# Nanobody variants against diadenosine tetraphosphate (Ap4A) hydrolase

Target, Ap4A hydrolase: MSRCIFCDIKDNPDNIVVQNELAFAIYDKHPVSKGHILVIPKRHFDSFFEATEEEIVRLYQLINECKKIIDEQFKPSGYNVGVNVGYDAGQTVFHLHIHLIPRYKGDTTHPIGSGIRHIKD

Starting nanobody, numbered sequentially rather than by an antibody scheme: QVQLQESGGGLVQPGGSLRLSCAASGFTLSDYLSRWVRQAPEKGLEWVSTILSSGGIAYYKDSVKGRFTVSRDNAKNTLYLQMNSLKPEDAAQYYCAKFSVDEDDFGGMTKSRGQGTQVTVSS

The predicted pose of the binder on its target:
Amino acid sequence: MSRCIFCDIKDNPDNIVVQNELAFAIYDKHPVSKGHILVIPKRHFDSFFEATEEEIVRLYQLINECKKIIDEQFKPSGYNVGVNVGYDAGQTVFHLHIHLIPRYKGDTTHPIGSGIRHIKD
Amino acid sequence: QVQLQESGGGLVQPGGSLRLSCAASGFTLSDYLSRWVRQAPEKGLEWVSTILSSGGIAYYKDSVKGRFTVSRDNAKNTLYLQMNSLKPEDAAQYYCAKFSVDEDDFGGMTKSRGQGTQVTVSS
């Protein structure tokens, strides 16, 4: 009953784009940009800093495969890669998920784009 | 009408081979990211493979790497799954599925899959 949504998705592959031994990838249901992917460890834990070295390797490998997929589909000109760790950093689902956010020319009005320096108002 | 229709399942002995087909109608298969998934009786669906819309790169579940190969014949608008060295744990209903970008879709992605084809592995 209190099972998290990403644990449920792991067991139902209709939403899975690709996966490997320790990680799976889905499209974000509320994307920042076209092709926004979440890369998610199969084990349930909240924080990027709780991942094992093997998990980090597998997450990184899957991020690279997802980049190839997004490159083919949508041909973005850049990416933001990031995580929210903790409530005060905007984490609302307490199962680690790494955002792979494709960026496109002209997709923001902020000076020098909408990069990591703009995650606070 | 957009449809996916799987075929080629059947009974095979352990170590045998089967080739599944997924015929697409109402759309061009090579325009989409495609997947194979499977379901054994009384189990959840399991991801098997994903092939890029270009057809040049495919991804596989670890337990089937080296044994299964996804391919596409654009002239026949058909996706294939070549399954070699079949094991009892490969027995399942197999489905092909696609993702597409659709202007009416949440986040631009939609899914569809066919009715499936049964693979049985026994002596």

Every structure and binding verdict here comes from computation rather than experiment.

## CDR2 and its neighbours in CDR1 and CDR3

Round 1. The binder edit p.Thr50Ile appears detrimental to predicted binding relative to the starting design, which serves as the template until a variant outranks it. Binder Thr50 hydrogen-bonds to the backbone of target Val17 and rests against Val18 on the same strand. Isoleucine has no hydroxyl for that bond, a plausible cause, although the variant has no reliable pose to confirm it.

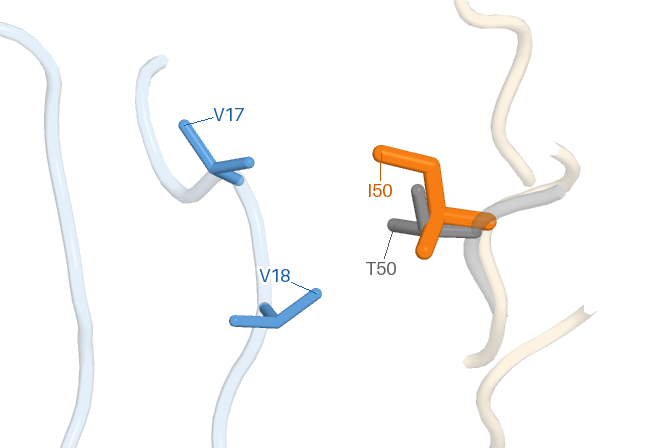
The p.Thr50Ile edit beside target Val17 and Val18, with the old side chain gray, the new one orange and target residues blue. Dashes in these pictures mark polar contacts in a single prediction; only those that persist from model to model count as bonds in the text.

Round 2. Combining p.Leu52Asn, p.Ser54Arg and p.Phe99Ile yields a binder expected to grip the target less firmly than the template does. In the template, Leu52 lies against target Ile69 and Glu72, Ser54 hydrogen-bonds to that glutamate, and Phe99 covers target Ile16, Val17 and Tyr27. The variant cannot be placed with confidence. Lost hydrophobic surface may matter, but no single edit can be blamed.

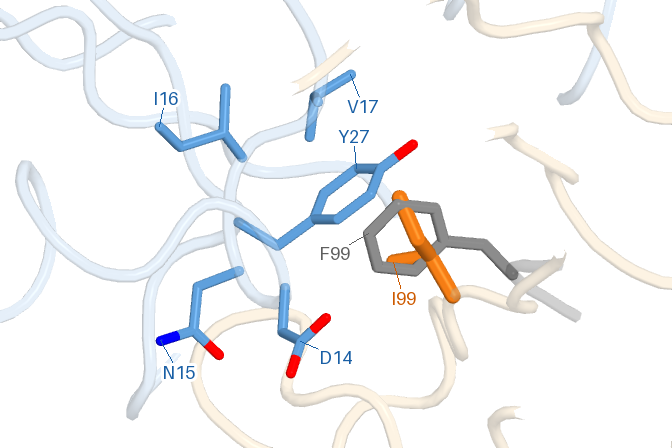
The p.Phe99Ile edit with target Asn15, Ile16, Val17 and Tyr27.

Round 3. Predicted binding after p.Leu52Lys is weaker. Lysine might seem a natural partner for target Glu72, but the leucine it replaces also meets Ile69 on the same target helix. The new contacts are uncertain; a flexible, charged side chain probably serves this partly nonpolar patch poorly.

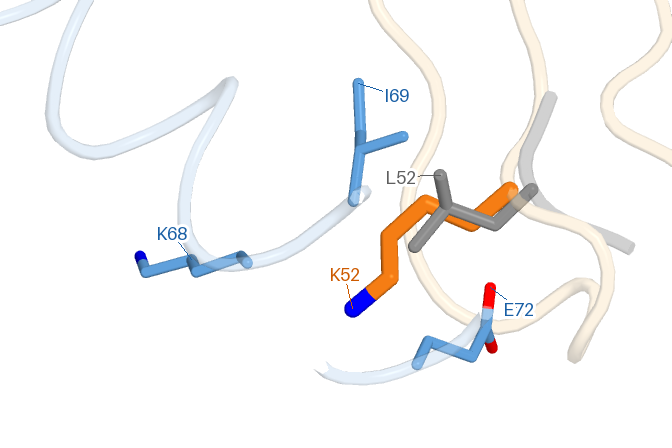
The p.Leu52Lys edit with target Lys68, Ile69 and Glu72.

Round 4. The set p.Ser54Tyr, p.Gly107Ile and p.Met109Leu vs. the template: weaker, by prediction. Beforehand, binder Ser54 bonds to target Glu72, Gly107 only grazes target Pro31, and Met109 lies against target Tyr27 and Phe74. Added bulk or the loss of methionine's flexibility could spoil the fit, but without a dependable pose these possibilities cannot be separated.

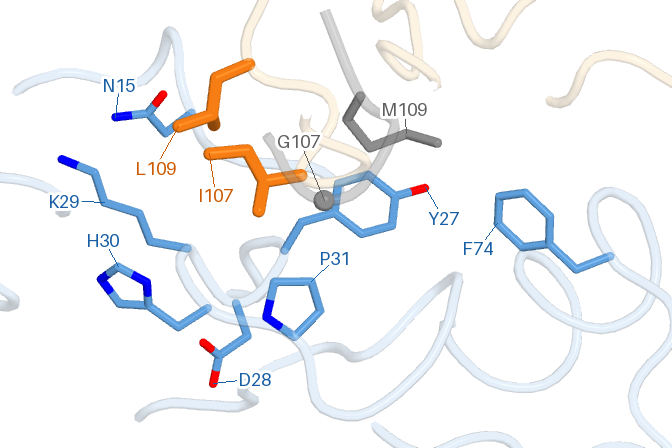
The p.Gly107Ile and p.Met109Leu edits among target residues including Tyr27, Pro31 and Phe74.

Round 5. If p.Thr50Met, p.Ser54Asn and p.Met109Val are engineered into the template, the target is predicted to find it a looser partner. The edits remove the hydroxyl that bonds to target Val17, alter a partner of target Glu72, and shorten the side chain reaching target Tyr27 and Phe74. Any of these could contribute, and no convincing complex emerges.

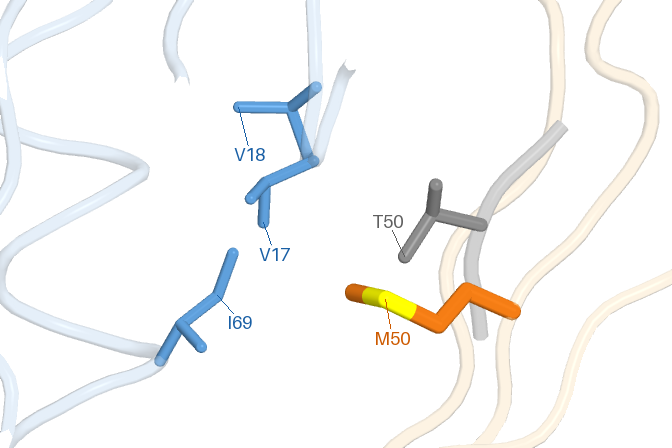
The p.Thr50Met edit with target Val17, Val18 and Ile69.

Round 6. The edit p.Arg35Tyr appears detrimental to modelled binding. Arg35, in CDR1, hydrogen-bonds to the backbone of target Pro13, Asp14 and Ile16. A guanidinium group can donate to several carbonyls at once, which tyrosine's lone hydroxyl cannot match. That likely accounts for the loss, though the tyrosine's placement is unresolved.

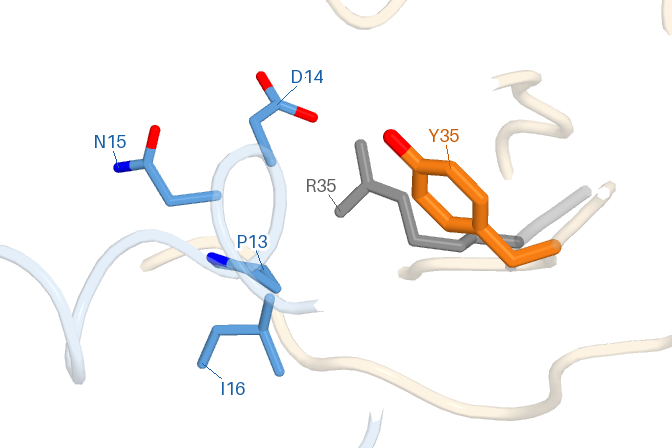
The p.Arg35Tyr edit with target Pro13, Asp14, Asn15 and Ile16.

Round 7. The edit p.Ser53Ala yields a binder predicted to grip the target about as firmly as the template. Serine bonds to target Glu72 through both backbone and side chain, and alanine keeps only the backbone bond. Meanwhile binder Ser54 settles against that glutamate, and Phe99 against target Asn15. The hydroxyl seems dispensable, or these small gains offset its loss. The edit is not kept.

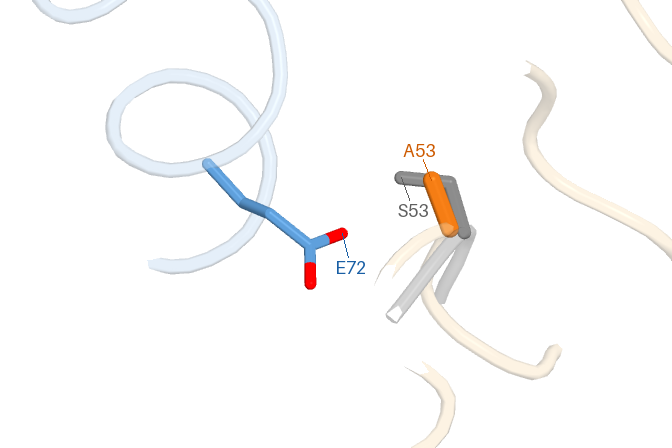
The p.Ser53Ala edit beside target Glu72.

Round 8. Computed binding after p.Leu52Ala is weaker. The variant's pose is uncertain, but a methyl group is unlikely to span target Ile69 and Glu72 as leucine does. Together with the lysine result, this suggests that the position needs both size and nonpolar character. The starting design remains the template.

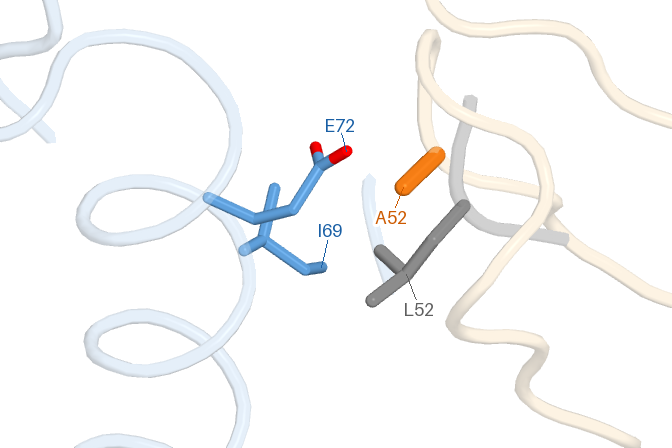
The p.Leu52Ala edit with target Ile69 and Glu72.

## The CDR3 edge

Round 9. The edit p.Phe106Gly vs. the template: stronger, by prediction. Binder Phe106 has no consistent contact with the target, and the glycine merely brushes target Pro31, so the contacts do not explain the gain. Perhaps CDR3 settles more easily without the ring. This variant becomes the template.

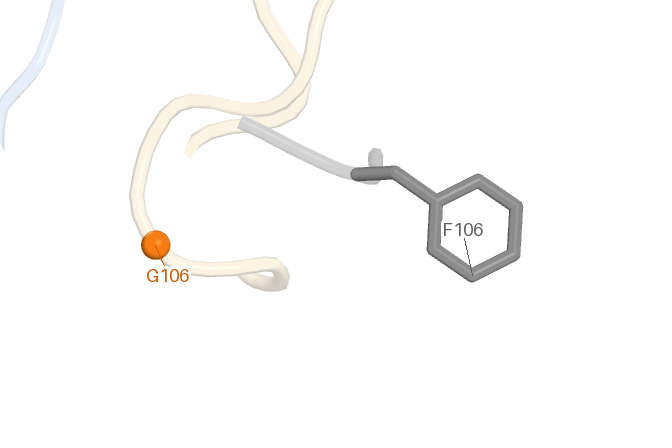
The p.Phe106Gly edit, with the old binder laid onto the new pose and no target residue near enough to draw.

## Around target Glu72 and Asp14

Round 10. If p.Leu33Arg, p.Leu52Asp and p.Ser53Glu are built into the template, the target is expected to find it a far looser partner. Both binder leucines lean on target Ile69, while Ser53 bonds to target Glu72. The variant finds no trustworthy pose. It probably suffers from surrounding a hydrophobic residue with charges and bringing acids close to a glutamate, though each edit's share is unknown.

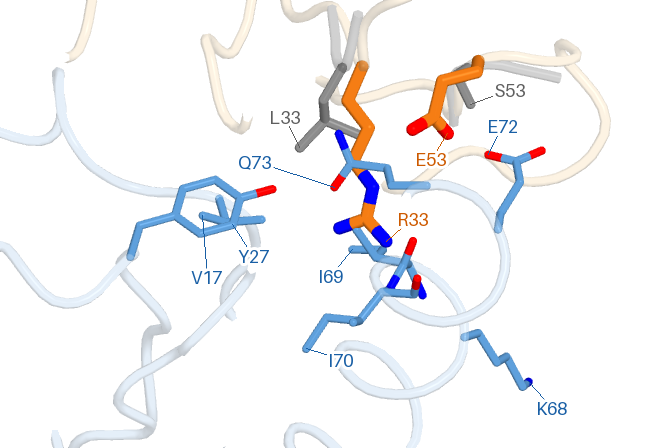
The p.Leu33Arg and p.Ser53Glu edits, laid onto the earlier design's pose, near target residues including Ile69, Glu72 and Gln73.

Round 11. Together, p.Ser54Glu, p.Gly55Ser and p.Lys111Ser appear beneficial to predicted binding. Binder Glu54 keeps the backbone bond to target Glu72 and, despite sitting near that like charge, forms a salt bridge with target Lys75. Ser55 bonds to target Glu72 through backbone and side chain, where glycine had no lasting contact.

In CDR3, Ser111 trades lysine's salt bridge to target Asp14 and hydrogen bond to target Asn15 for a bond to the Asp14 backbone. Binder Tyr59 also loses its hydrogen bond to target Glu65. The CDR2 gains may outweigh these losses, but no edit is tested alone. All three enter the template.

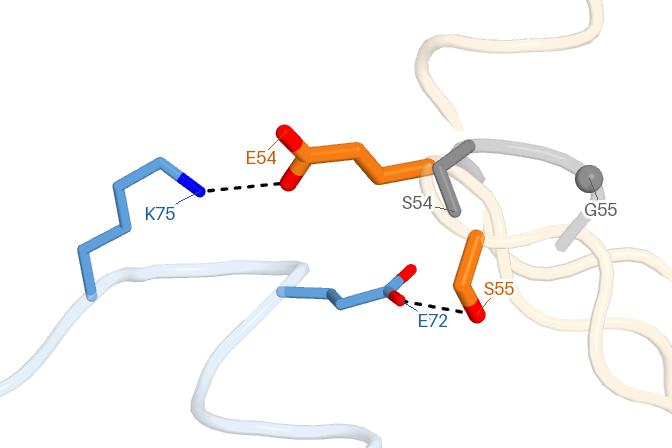
The p.Ser54Glu and p.Gly55Ser edits with target Glu72 and Lys75.

Round 12. The edit p.Ser53Pro yields a binder modelled to grip the target more firmly than the template. By now Ser53 bonds to target Glu72 only through its backbone. Proline, which lacks an amide hydrogen, gives up that bond and rests against the glutamate instead. Its ring may also hold CDR2 in a shape that suits the neighbouring contacts. The edit is carried forward.

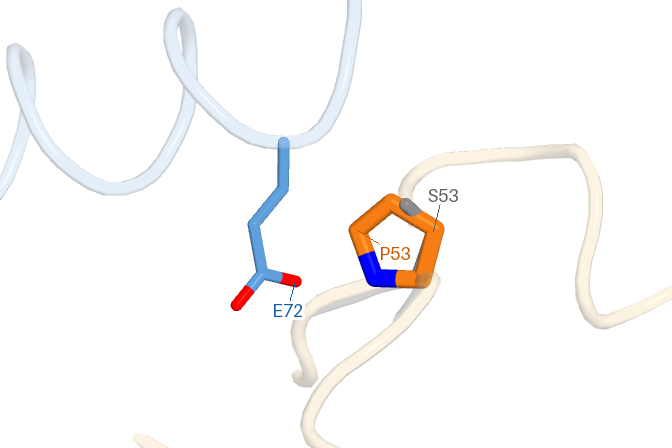
The p.Ser53Pro edit beside target Glu72.

## The target helix from Glu65 to Glu72

Round 13. Predicted binding after p.Leu52Glu is far weaker. In this template, leucine spans target Lys68, Ile69 and Glu72; glutamate retains only the packing with Ile69 and puts its charge near Glu72. Binder Pro53 also loses contact with target Glu72, and binder Glu103 loses a salt bridge to target Lys34. Repulsion probably compounds the lost packing, and unlike binder Glu54, this acid gains no compensating salt bridge.

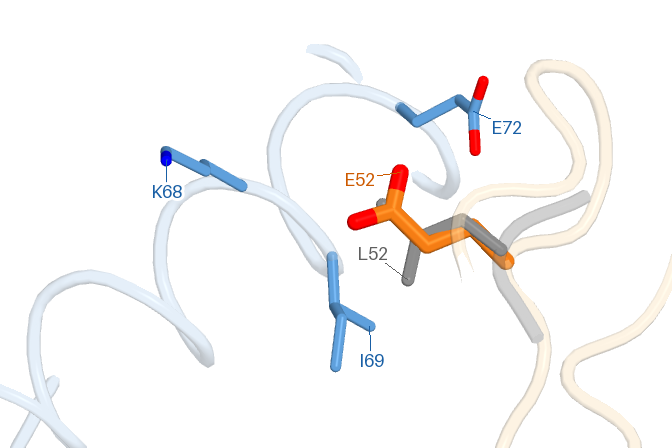
The p.Leu52Glu edit with target Lys68, Ile69 and Glu72.

Round 14. The edit p.Tyr59Ile vs. the template: roughly equivalent in computed binding. Tyrosine touches target Val18, Glu65 and Ile69, and isoleucine keeps the first two. Elsewhere, binder Pro53 picks up target Gln73, while the bridge from Glu103 to target Lys34 disappears. A smaller hydrophobic side chain seems adequate here, but the template keeps its tyrosine.

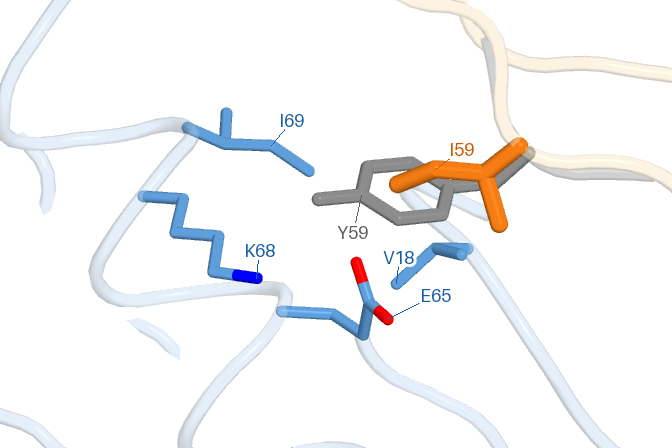
The p.Tyr59Ile edit with target Val18, Glu65, Lys68 and Ile69.

Round 15. With p.Tyr59Arg engineered into the binder, the target is predicted to find it a looser partner. Arginine touches target Val18 and Glu65, as isoleucine does, and adds a salt bridge to Glu65. Both replacements lose target Ile69, so that loss alone cannot explain the difference. The cost of stripping water from a charge beside target Val18 may exceed what the bridge returns.

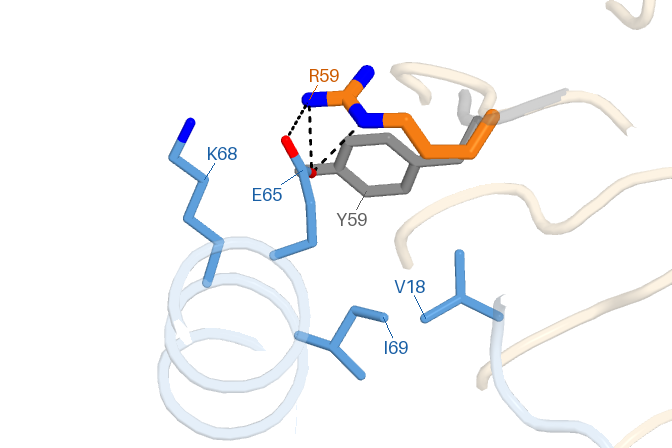
The p.Tyr59Arg edit with target Val18, Glu65, Lys68 and Ile69.

## CDR1, CDR3 and the CDR2 turn

Round 16. The combination of p.Arg35Tyr, p.Met109Val and p.Ser111Ala appears severely detrimental to modelled binding. Arginine's bonds to the backbone of target Pro13 and Ile16 vanish, and the tyrosine only skims target Asp14 and Asn15. Val109 still meets target Tyr27 but falls short of Phe74. Ala111 gives up serine's contact with target Asp14 and hardly reaches Asn15. Round 6 suggests that losing Arg35 contributes, and the other edits may add to it.

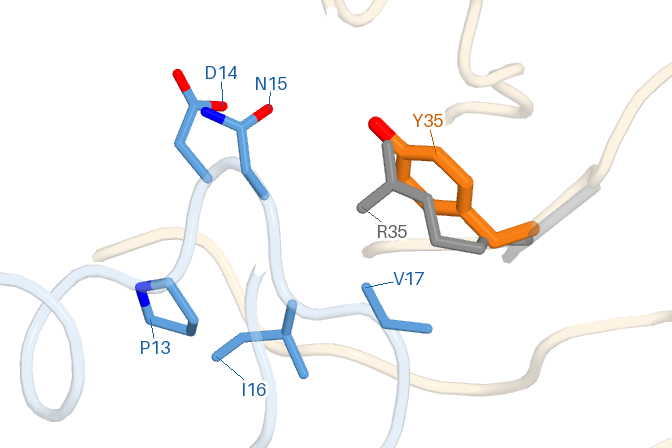
The p.Arg35Tyr edit with the target stretch from Pro13 to Val17.

Round 17. The edit p.Pro53Ala yields a binder expected to hold the target less firmly than the template. Alanine restores the backbone bond to target Glu72 but loses proline's packing there, and binder Leu52 no longer reaches target Lys68. Since alanine and serine are about equal in round 7, the advantage seems to lie in the proline ring rather than in removing a hydroxyl. Proline stays.

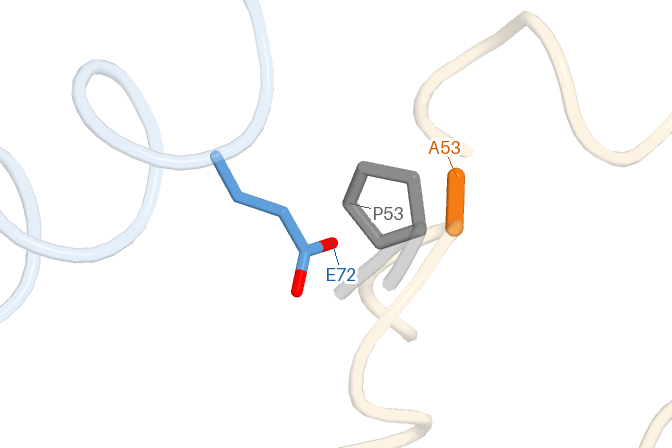
The p.Pro53Ala edit beside target Glu72.

## The whole interface

The best design overall is the template from round 12, carrying p.Ser53Pro, p.Ser54Glu, p.Gly55Ser, p.Phe106Gly and p.Lys111Ser. Its predicted binding is far better than the starting design's, and its interface is modelled with moderate confidence.

Final nanobody: QVQLQESGGGLVQPGGSLRLSCAASGFTLSDYLSRWVRQAPEKGLEWVSTILPESGIAYYKDSVKGRFTVSRDNAKNTLYLQMNSLKPEDAAQYYCAKFSVDEDDGGGMTSSRGQGTQVTVSS

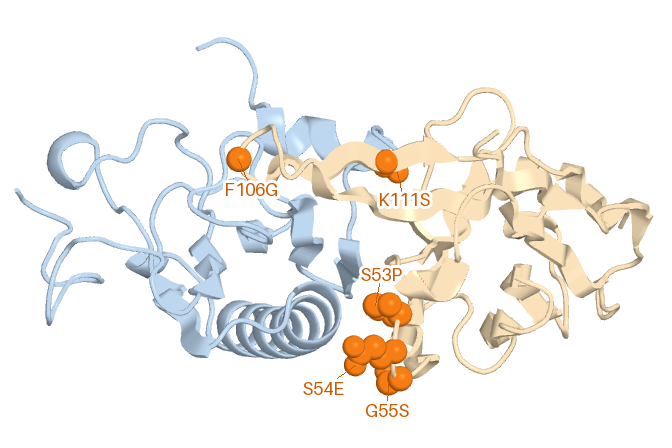
The final complex, with the target pale blue, the binder pale orange and side chains that differ from the start as orange spheres.

Along the target's Pro13 to Val17 stretch, the predictions favor side chains that hydrogen-bond to backbone: arginine at binder position 35 and threonine at 50. Over target Ile69 they favor hydrophobic cover, most clearly from Leu52, with Leu33 alongside and either tyrosine or isoleucine nearby at 59. Binder Trp47, Phe99 and Met109 supply further packing, although none is tested on its own.

Around target Glu72 and Lys75, the preferred CDR2 has a rigid proline at 53, followed by an acid at 54 and a small hydrogen-bond donor at 55. The latter two are supported only as a group with Ser111. In CDR3, glycine is favored over phenylalanine at 106, for reasons the contacts leave open.

The predictions argue against shrinking or charging binder position 52, and against isoleucine at 50, tyrosine at 35 and arginine at 59. Where the target offers a partly nonpolar surface, a nearby opposite charge does not appear to be reason enough to give up hydrophobic packing.